The target was primosomal replication protein N from Sphaerotilaceae. The site centred on a turn between two strands, with the start of a helix and another loop alongside.

Target sequence: MNRVLLTAQLLERAVMRYTPAGLPALDVRLAHASQVEHAGQARQVSMEIHATAIGDVALELGRLAVGTTAEFTGFLGKQRHGKGVMLHISAFVSSPQSPELN

The starting binder was an antibody Fv: VH: EVQLLESGGGLVQPGGSLRLSCAASGFTFSSHLMSWVRQAPGKGLEWVSSIDEDGDEKYYADSVKGRFTISRDNSKNTLYLQMNSLRAEDTAVYYCARWARLEEGGYPVLDVWGQGTTVTVSS VL: QAVLTQPASLSASPGASASLTCTLRSGLNVGKYSIYWYQQKPGSPPQYLLRYKSDSSKQQGSGVPSRFSGSKDASANAGILLISGLQSEDEADYYCMIHTQDSTVFGGGTKLTVL

Modelled complex:
């Protein structure tokens, strides 16, 4: 099982690209901040994470306004370049808010 | 005026090698993903390989992995396919094809194809 | 099992309609894919016709007549190319295609004969 649910703010969006398989792909940077219980104690969590989407989700993510908070569902996998992991976004739901400008 | 012209095909024995070239003109070559697609005599189309704009990502069909290498030289507007360990089933017309976006934020399409170059692998 | 399956041939009369199917293998859901269609005449490279994902996500190739259209039959797990008002120049091989995460896949092609 490799499934992640993360509430985060869209900080930055790269230019839309295509994979060599022919799918739209979009790389983004997300910011997360929360308080969780860890080892019986409250812990503040603050982080930025690289994420990517492909296909229709990439197109939808390309229309999401920078600064918007959303709930992202996905899995952890390799970064496209370099070493480390990133969030591979399978879906997202934005919070109710003012109409988005497109 | 957008054109793709393949070359380098020919007759080769099994186990041999060939290098195909595709000369691009009439567009900014470095801004487009490129593909090789082949068609065996009397058969359908088979995608072979694709490469992104700067050559960093390369994808291959399972049938050619480990034997074929796609590459590009953006300073020469040229796409390449190095074919090693050739087999009879590699006999085909090899097309060079360009990916383009016909609408912003949409899915890419293989919109321009060359006329192809013929590779025959025979004893 | 082939990823995309097309009937090998189809015949239809001038002025009639032809419905060409492209069936995805079990385990793939046609609703999740853009289905691309290409036409190929003897001695020529393929030419792009259109892409269909849904009525809100589709594209006609440049210069392709509106009598060519795409759709899907979800119960058959298939993409459909409809050619209405058939003309003799529509006689050709027709290929469907999809993009997966790691490859581009063509169907085997359908030879359309116009009487």
């Amino acid at each position: 099982m490799n499934r992640v649910l993360l509430t985060a703010q869209l900080l930055e969006r790269a230019v839309m690209r295509y994979t060599p398989a022919g799918l739209p792909a979009l790389d983004v940077r997300l910011a997360h901040a929360s308080q969780v219980e860890h080892a019986g104690q409250a812990r503040q969590v603050s982080m930025e994470i690289h994420a990517t989407a492909i296909g229709d989700v990439a197109l939808e993510l390309g229309r999401l306004a920078v600064g918007t908070t959303a709930e992202f569902t996905g899995f952890l996998g390799k970064q496209r370049h370099g070493k480390g992991v990133m969030l591979h976004i399978s879906a997202f739901v934005s919070s109710p808010q003012s109409p988005e400008l497109n | 005026e957008v054109q793709l012209l393949e070359s380098g095909g020919g007759l080769v024995q099994p186990g041999g090698s060939l290098r195909l070239s595709c000369a691009a003109s009439g567009f900014t070559f470095s801004s487009h993903l490129m593909s090789w697609v082949r068609q065996a005599p009397g058969k359908g189309l088979e995608w072979v390989s694709s490469i992104d704009e700067d050559g960093d990502e390369k994808y291959y069909a399972d049938s050619v992995k480990g034997r074929f290498t796609i590459s590009r030289d953006n300073s020469k507007n040229t796409l390449y396919l190095q074919m090693n360990s050739l087999r009879a089933e590699d006999t085909a017309v090899y097309y060079c094809a360009r990916w383009a976006r016909l609408e912003e934020g949409g899915y890419p399409v293989l919109d321009v194809w060359g006329q192809g170059t013929t590779v025959t692998v025979s004893s | 099992q082939a990823v995309l399956t097309q009937p090998a041939s189809l015949s239809a009369s001038p002025g009639a309609s032809a419905s060409l199917t492209c069936t995805l293998r079990s385990g793939l859901n046609v609703g999740k894919y853009s289905i691309y269609w290409y036409q190929q005449k003897p001695g020529s490279p393929p030419q792009y016709l259109l892409r269909y994902k849904s009525d809100s996500s589709k594209q006609q190739g440049s210069g392709v007549p509106s009598r060519f259209s795409g759709s899907k039959d979800a119960s058959a797990n298939a993409g459909i190319l409809l050619i209405s008002g058939l003309q003799s120049e529509d006689e050709a091989d027709y290929y469907c295609m999809i993009h997966t995460q790691d490859s581009t896949v063509f169907g085997g092609g359908t030879k359309l004969t116009v009487l």

Numbering runs sequentially along each chain, VH and VL, rather than by an antibody scheme. All structures, and all gains or losses in binding, were computed rather than measured.

In the starting model, both chains gathered around target residues Y18 to P24, whose turn at P20, A21 and G22 offered small nonpolar surfaces and exposed backbone. VH Y107 reached toward target D56 and L59, while CDR-H2 faced target R17, R80 and H81.

## Trial 1: VL 99

The replacement was H to N at VL position 99, in CDR-L3. The histidine had hydrogen-bonded to the backbone of target A21 and rested against A21, G22 and L23.

The variant was predicted to bind more tightly and became the baseline. Asparagine kept those contacts and added a hydrogen bond to the backbone of target G22, although VL T104 lost its bond to A21. The compact amide probably suited the turn's backbone better than the ring had.

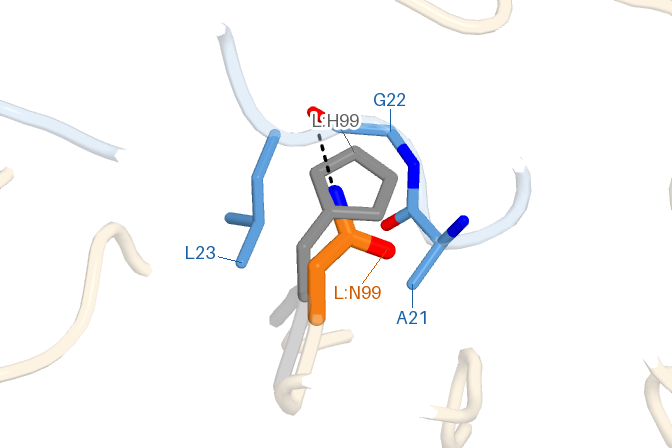
H to N at VL 99, with the old side chain gray, the new one orange, and target A21, G22 and L23 blue. Dashes in these pictures mark polar contacts in a single prediction; the text follows the consensus of the predictions, so the two can differ.

## Trial 2: VH 53, 59 and 99

Three VH replacements came together: E to M at position 53, Y to V at 59 and W to H at 99. The glutamate had grazed target Y18, the tyrosine had covered P20 and A21, and the tryptophan had lain against G22.

Predicted binding was far weaker, and no reliable pose emerged. Shrinking two aromatic side chains may have removed support for the turn, but no single replacement could be blamed.

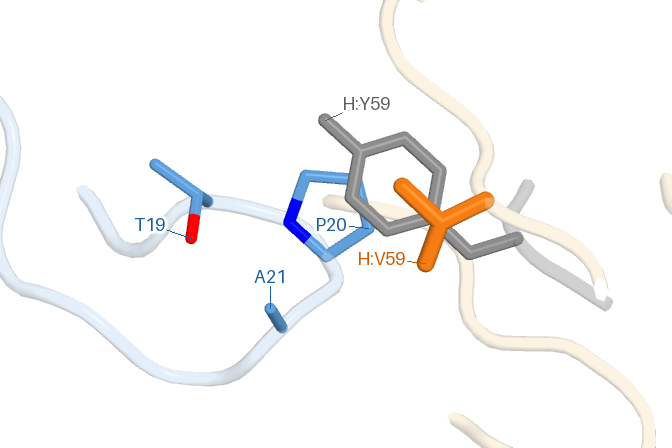
Y to V at VH 59, beside target T19, P20 and A21.

## Trial 3: VL 100

T was changed to Y at VL position 100, where the threonine had only brushed target A21 and L23.

This design was predicted to bind much more weakly and could not be placed on the target with confidence. The large ring may have crowded CDR-L3 or altered its shape, though there were no contacts to confirm this.

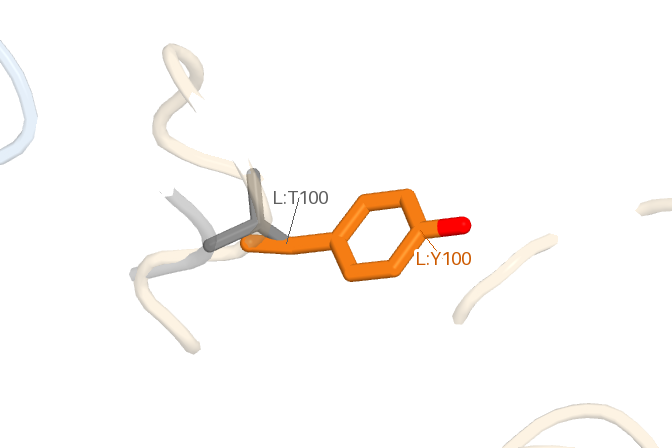
T to Y at VL 100, with no target residue close enough to draw.

## Trial 4: VH 108

In CDR-H3, P was replaced by M at VH position 108. The proline had nestled against target Y18, G22 and P24.

Predicted binding was about the same, and the baseline stayed. Methionine kept only the Y18 contact, and VL N99 lost its hold on target G22. VH E57 also lost a salt bridge to target R80, while VH W99 gained contact with A21. The contacts did not clearly explain why these losses cost so little.

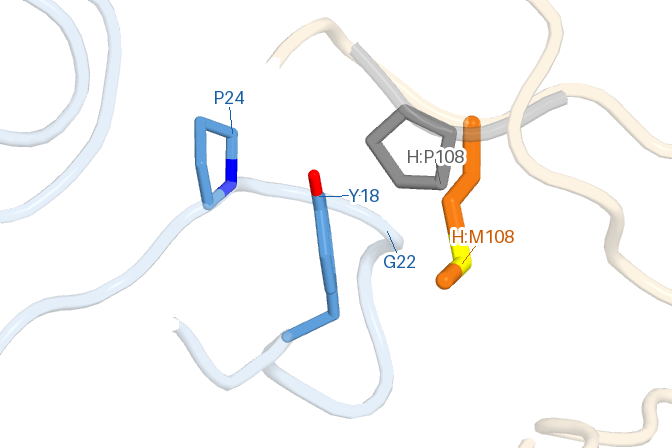
P to M at VH 108, with target Y18, G22 and P24.

## Trial 5: VH 59, VL 36 and 103

This trial combined Y to R at VH position 59, Y to S at VL 36 and S to T at VL 103. VH Y59 had lain over target P20 and A21, while the VL residues had lightly touched G22 and A21, respectively.

The combination was predicted to bind far more weakly, with no trustworthy pose. Putting a charge against the nonpolar turn was one plausible cause, but either VL replacement could have contributed.

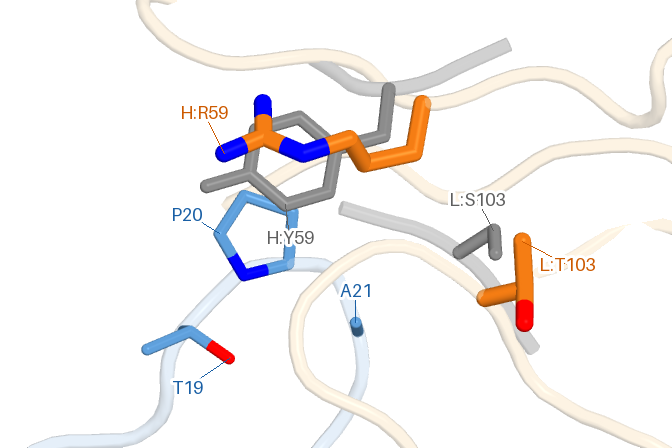
Y to R at VH 59 and S to T at VL 103, near target T19, P20 and A21.

## Trial 6: VH 106

G became I at VH position 106, a CDR-H3 residue with only glancing contact to target P24 and L59.

Modelled binding was essentially unchanged, so glycine was retained. The isoleucine's backbone hydrogen-bonded to target Y18, while VL N99 lost its bond to G22. The gain and loss may have cancelled.

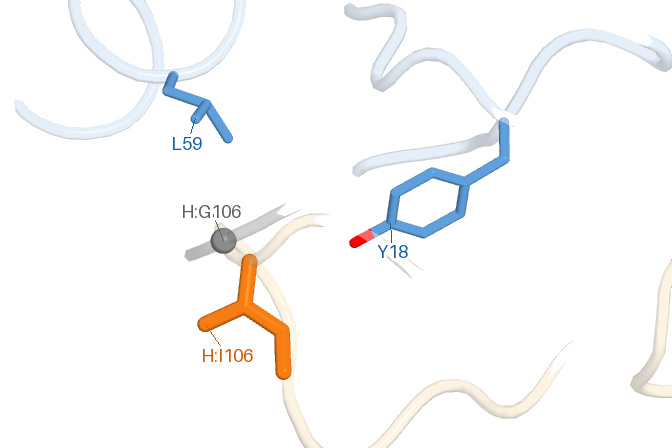
G to I at VH 106, with target Y18 and L59.

## Trial 7: VH 108

The replacement was P to A at VH position 108, removing the ring that had met target Y18, G22 and P24.

The alanine variant was predicted to bind more weakly. It still touched Y18 and G22, and its backbone bonded to Y18, but the P24 contact went. Packing also loosened between VH L33 and target T19, and around target D56. Since methionine had been tolerated, lost bulk seemed a likelier cause than lost rigidity.

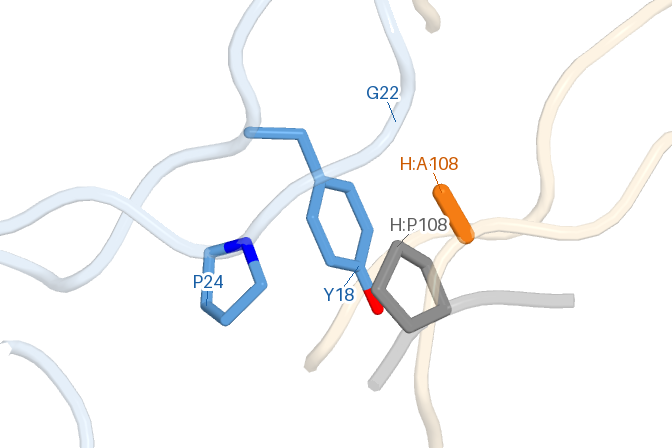
P to A at VH 108, with target Y18, G22 and P24.

## Trial 8: VH 101

R was exchanged for V at VH position 101 in CDR-H3. The arginine had leaned on target Y18 without forming a salt bridge to the target.

Tighter binding was predicted, and this variant became the baseline. Valine touched the same tyrosine and nothing else changed, so the contacts alone did not explain the gain. A short nonpolar side chain may have done the job without the cost of restraining a long, charged one.

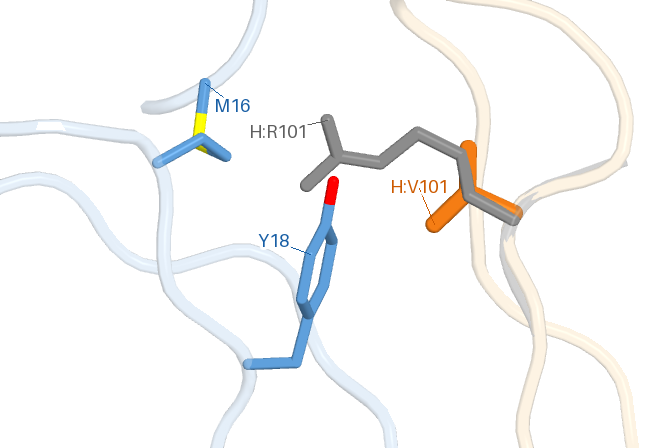
R to V at VH 101, beside target M16 and Y18.

## Trial 9: VH 52 and 110, VL 100

The replacements were D to N at VH position 52, L to M at VH 110 and T to L at VL 100. The aspartate had skimmed target Y18 and P20, and the threonine A21 and L23. VH L110 had made no consistent target contact.

Together they were predicted to tighten binding, and all three entered the baseline. Their own contacts stayed faint or absent, with VH N52 now also approaching target R80. VH Y107 regained contact with target L23, while VL N99 stopped packing against A21. Subtle loop adjustments may have helped, but the credit could not be divided.

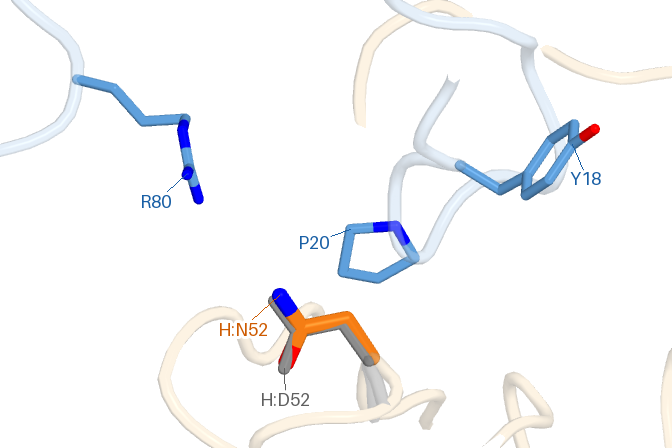
D to N at VH 52, with target Y18, P20 and R80.

## Trial 10: VL 99

N was returned to H at VL position 99. In the baseline, the asparagine had bonded to the backbone of target A21 and touched L23.

The reversal was predicted to bind more weakly. Histidine kept both interactions and even added contact with target G22. As in trial 1, the smaller amide appeared to fit better, for reasons the extent of contact did not capture.

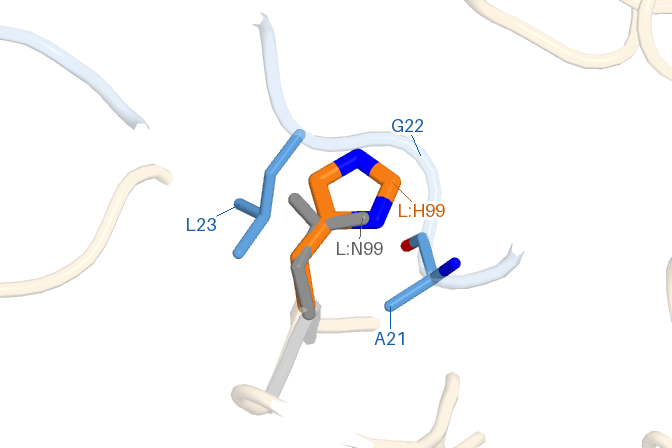
N to H at VL 99, beside target A21, G22 and L23.

## Trial 11: VL 104

At VL position 104 in CDR-L3, T was replaced by L. The threonine had rested against target A21.

Predicted binding held level, and the replacement was not kept. Leucine met the same alanine, and VL Q101 gained contact with target I54. Simple packing, which either side chain could supply, seemed sufficient here.

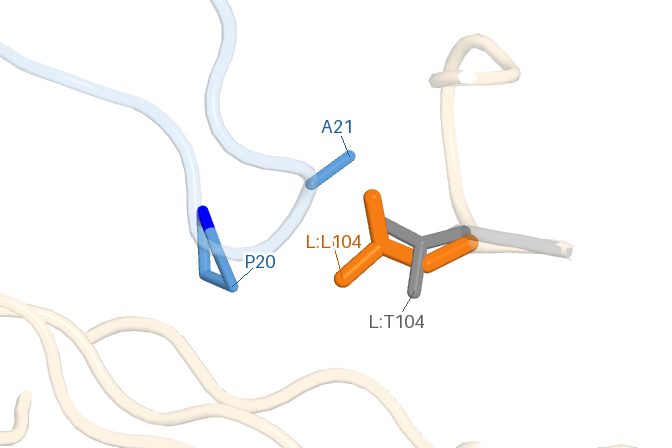
T to L at VL 104, with target P20 and A21.

## Trial 12: VL 103

S to T at VL position 103 was tried alone. The serine had made only marginal contact with target A21.

The design was predicted to bind more weakly. Threonine remained just as marginal, while VL N99 gained contacts with the turn, including a bond to target G22, and VH Y107 lost target L23. The added methyl group may have nudged the loops unfavorably, though these mixed changes gave no clear explanation.

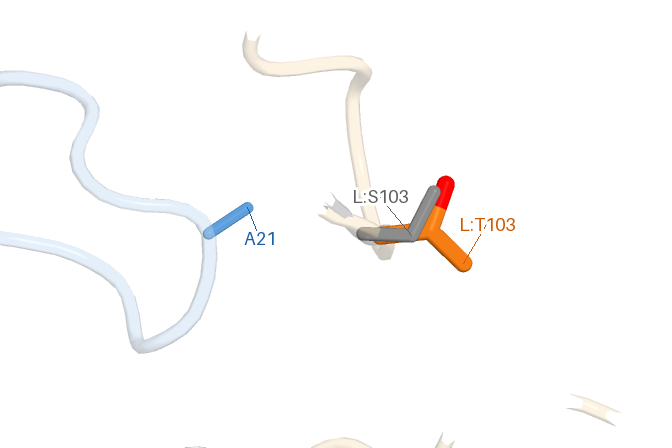
S to T at VL 103, near target A21.

## Trial 13: VH 52 and 99, VL 103

This trial joined N to D at VH position 52, W to L at VH 99 and S to A at VL 103. The tryptophan had pressed against target G22. The asparagine had only brushed Y18, P20 and R80, and the serine A21.

Weaker binding was predicted. Leucine scarcely reached G22, VH L33 shifted from target T19 to Y18, and VL N99 gained packing against A21 and G22. Losing the broad ring over the glycine was a plausible cause, but it was not tested separately.

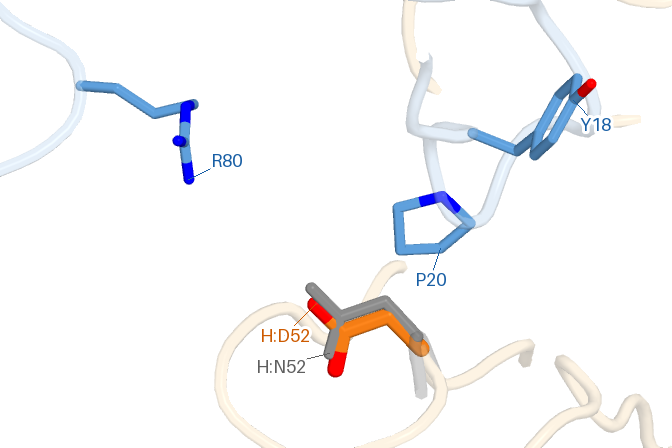
N to D at VH 52, with target Y18, P20 and R80.

## Trial 14: VH 53 and 107, VL 99

The replacements were E to I at VH position 53, Y to R at VH 107 and N to D at VL 99. The glutamate had grazed target Y18. The tyrosine had touched L23, P24, G55 and L59 and hydrogen-bonded to both the backbone and side chain of target D56. The asparagine had bonded to the A21 backbone and touched L23.

Predicted binding fell sharply, leaving no dependable pose. Arginine probably could not reproduce the ring's fit, and a charged aspartate could not donate a hydrogen bond as the amide could. Their separate effects remained unknown.

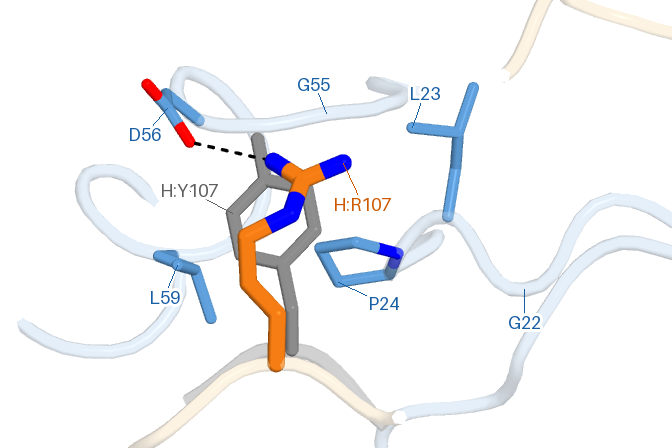
Y to R at VH 107, among target G22, L23, P24, G55, D56 and L59.

## Trial 15: VH 56, VL 53 and 100

D to T at VH position 56 accompanied K to G at VL 53 and L to K at VL 100. VL K53 had packed against target D56 and formed a salt bridge with it. The VH aspartate had lightly touched target R80 and H81, and the leucine A21 and L23.

The variant was predicted to bind about as tightly, and the baseline stood. Glycine lost the salt bridge, VH T56 and VL K100 stayed peripheral, and VL Q101 gained contact with target I54. The bridge may have contributed little, or the other changes may have compensated.

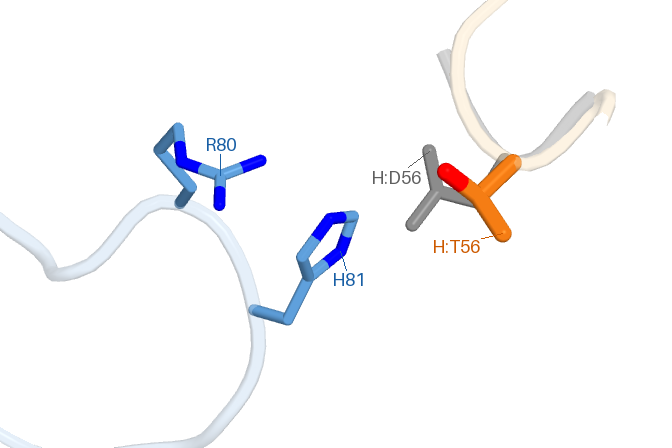
D to T at VH 56, near target R80 and H81.

## The resulting design

The best design came from trial 9 and was predicted to bind far more tightly than the start. It carried N52, V101 and M110 in VH, and N99 and L100 in VL.

Final sequence: VH: EVQLLESGGGLVQPGGSLRLSCAASGFTFSSHLMSWVRQAPGKGLEWVSSINEDGDEKYYADSVKGRFTISRDNSKNTLYLQMNSLRAEDTAVYYCARWAVLEEGGYPVMDVWGQGTTVTVSS VL: QAVLTQPASLSASPGASASLTCTLRSGLNVGKYSIYWYQQKPGSPPQYLLRYKSDSSKQQGSGVPSRFSGSKDASANAGILLISGLQSEDEADYYCMINLQDSTVFGGGTKLTVL

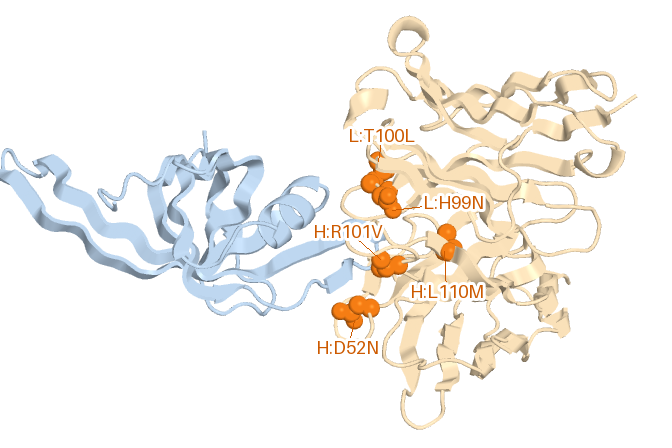
The final complex, with the target pale blue, the binder pale orange and side chains differing from the start as orange spheres.

## What the target favored

The predictions favored enclosing the target's P20 to G22 turn with nonpolar surfaces while hydrogen-bonding to its backbone. VH L33, Y59 and W99 supplied the cover, and VH S50 and VL N99 the bonds, with asparagine preferred to histidine at VL 99. Against target Y18, valine was favored over arginine at VH 101, and proline or methionine over alanine at VH 108. VH Y107 linked target L23 and P24 to the helix at D56, while VH E57, never varied, paired with target R17 and R80.

The predictions argued against tyrosine at VL 100 and threonine at VL 103, even though those positions hardly touched the target. They also favored keeping the aromatic residues at VH 59, 99 and 107, although these were replaced only in combinations. VH 106 and VL 104 offered more freedom, each accepting a larger nonpolar side chain with little predicted change.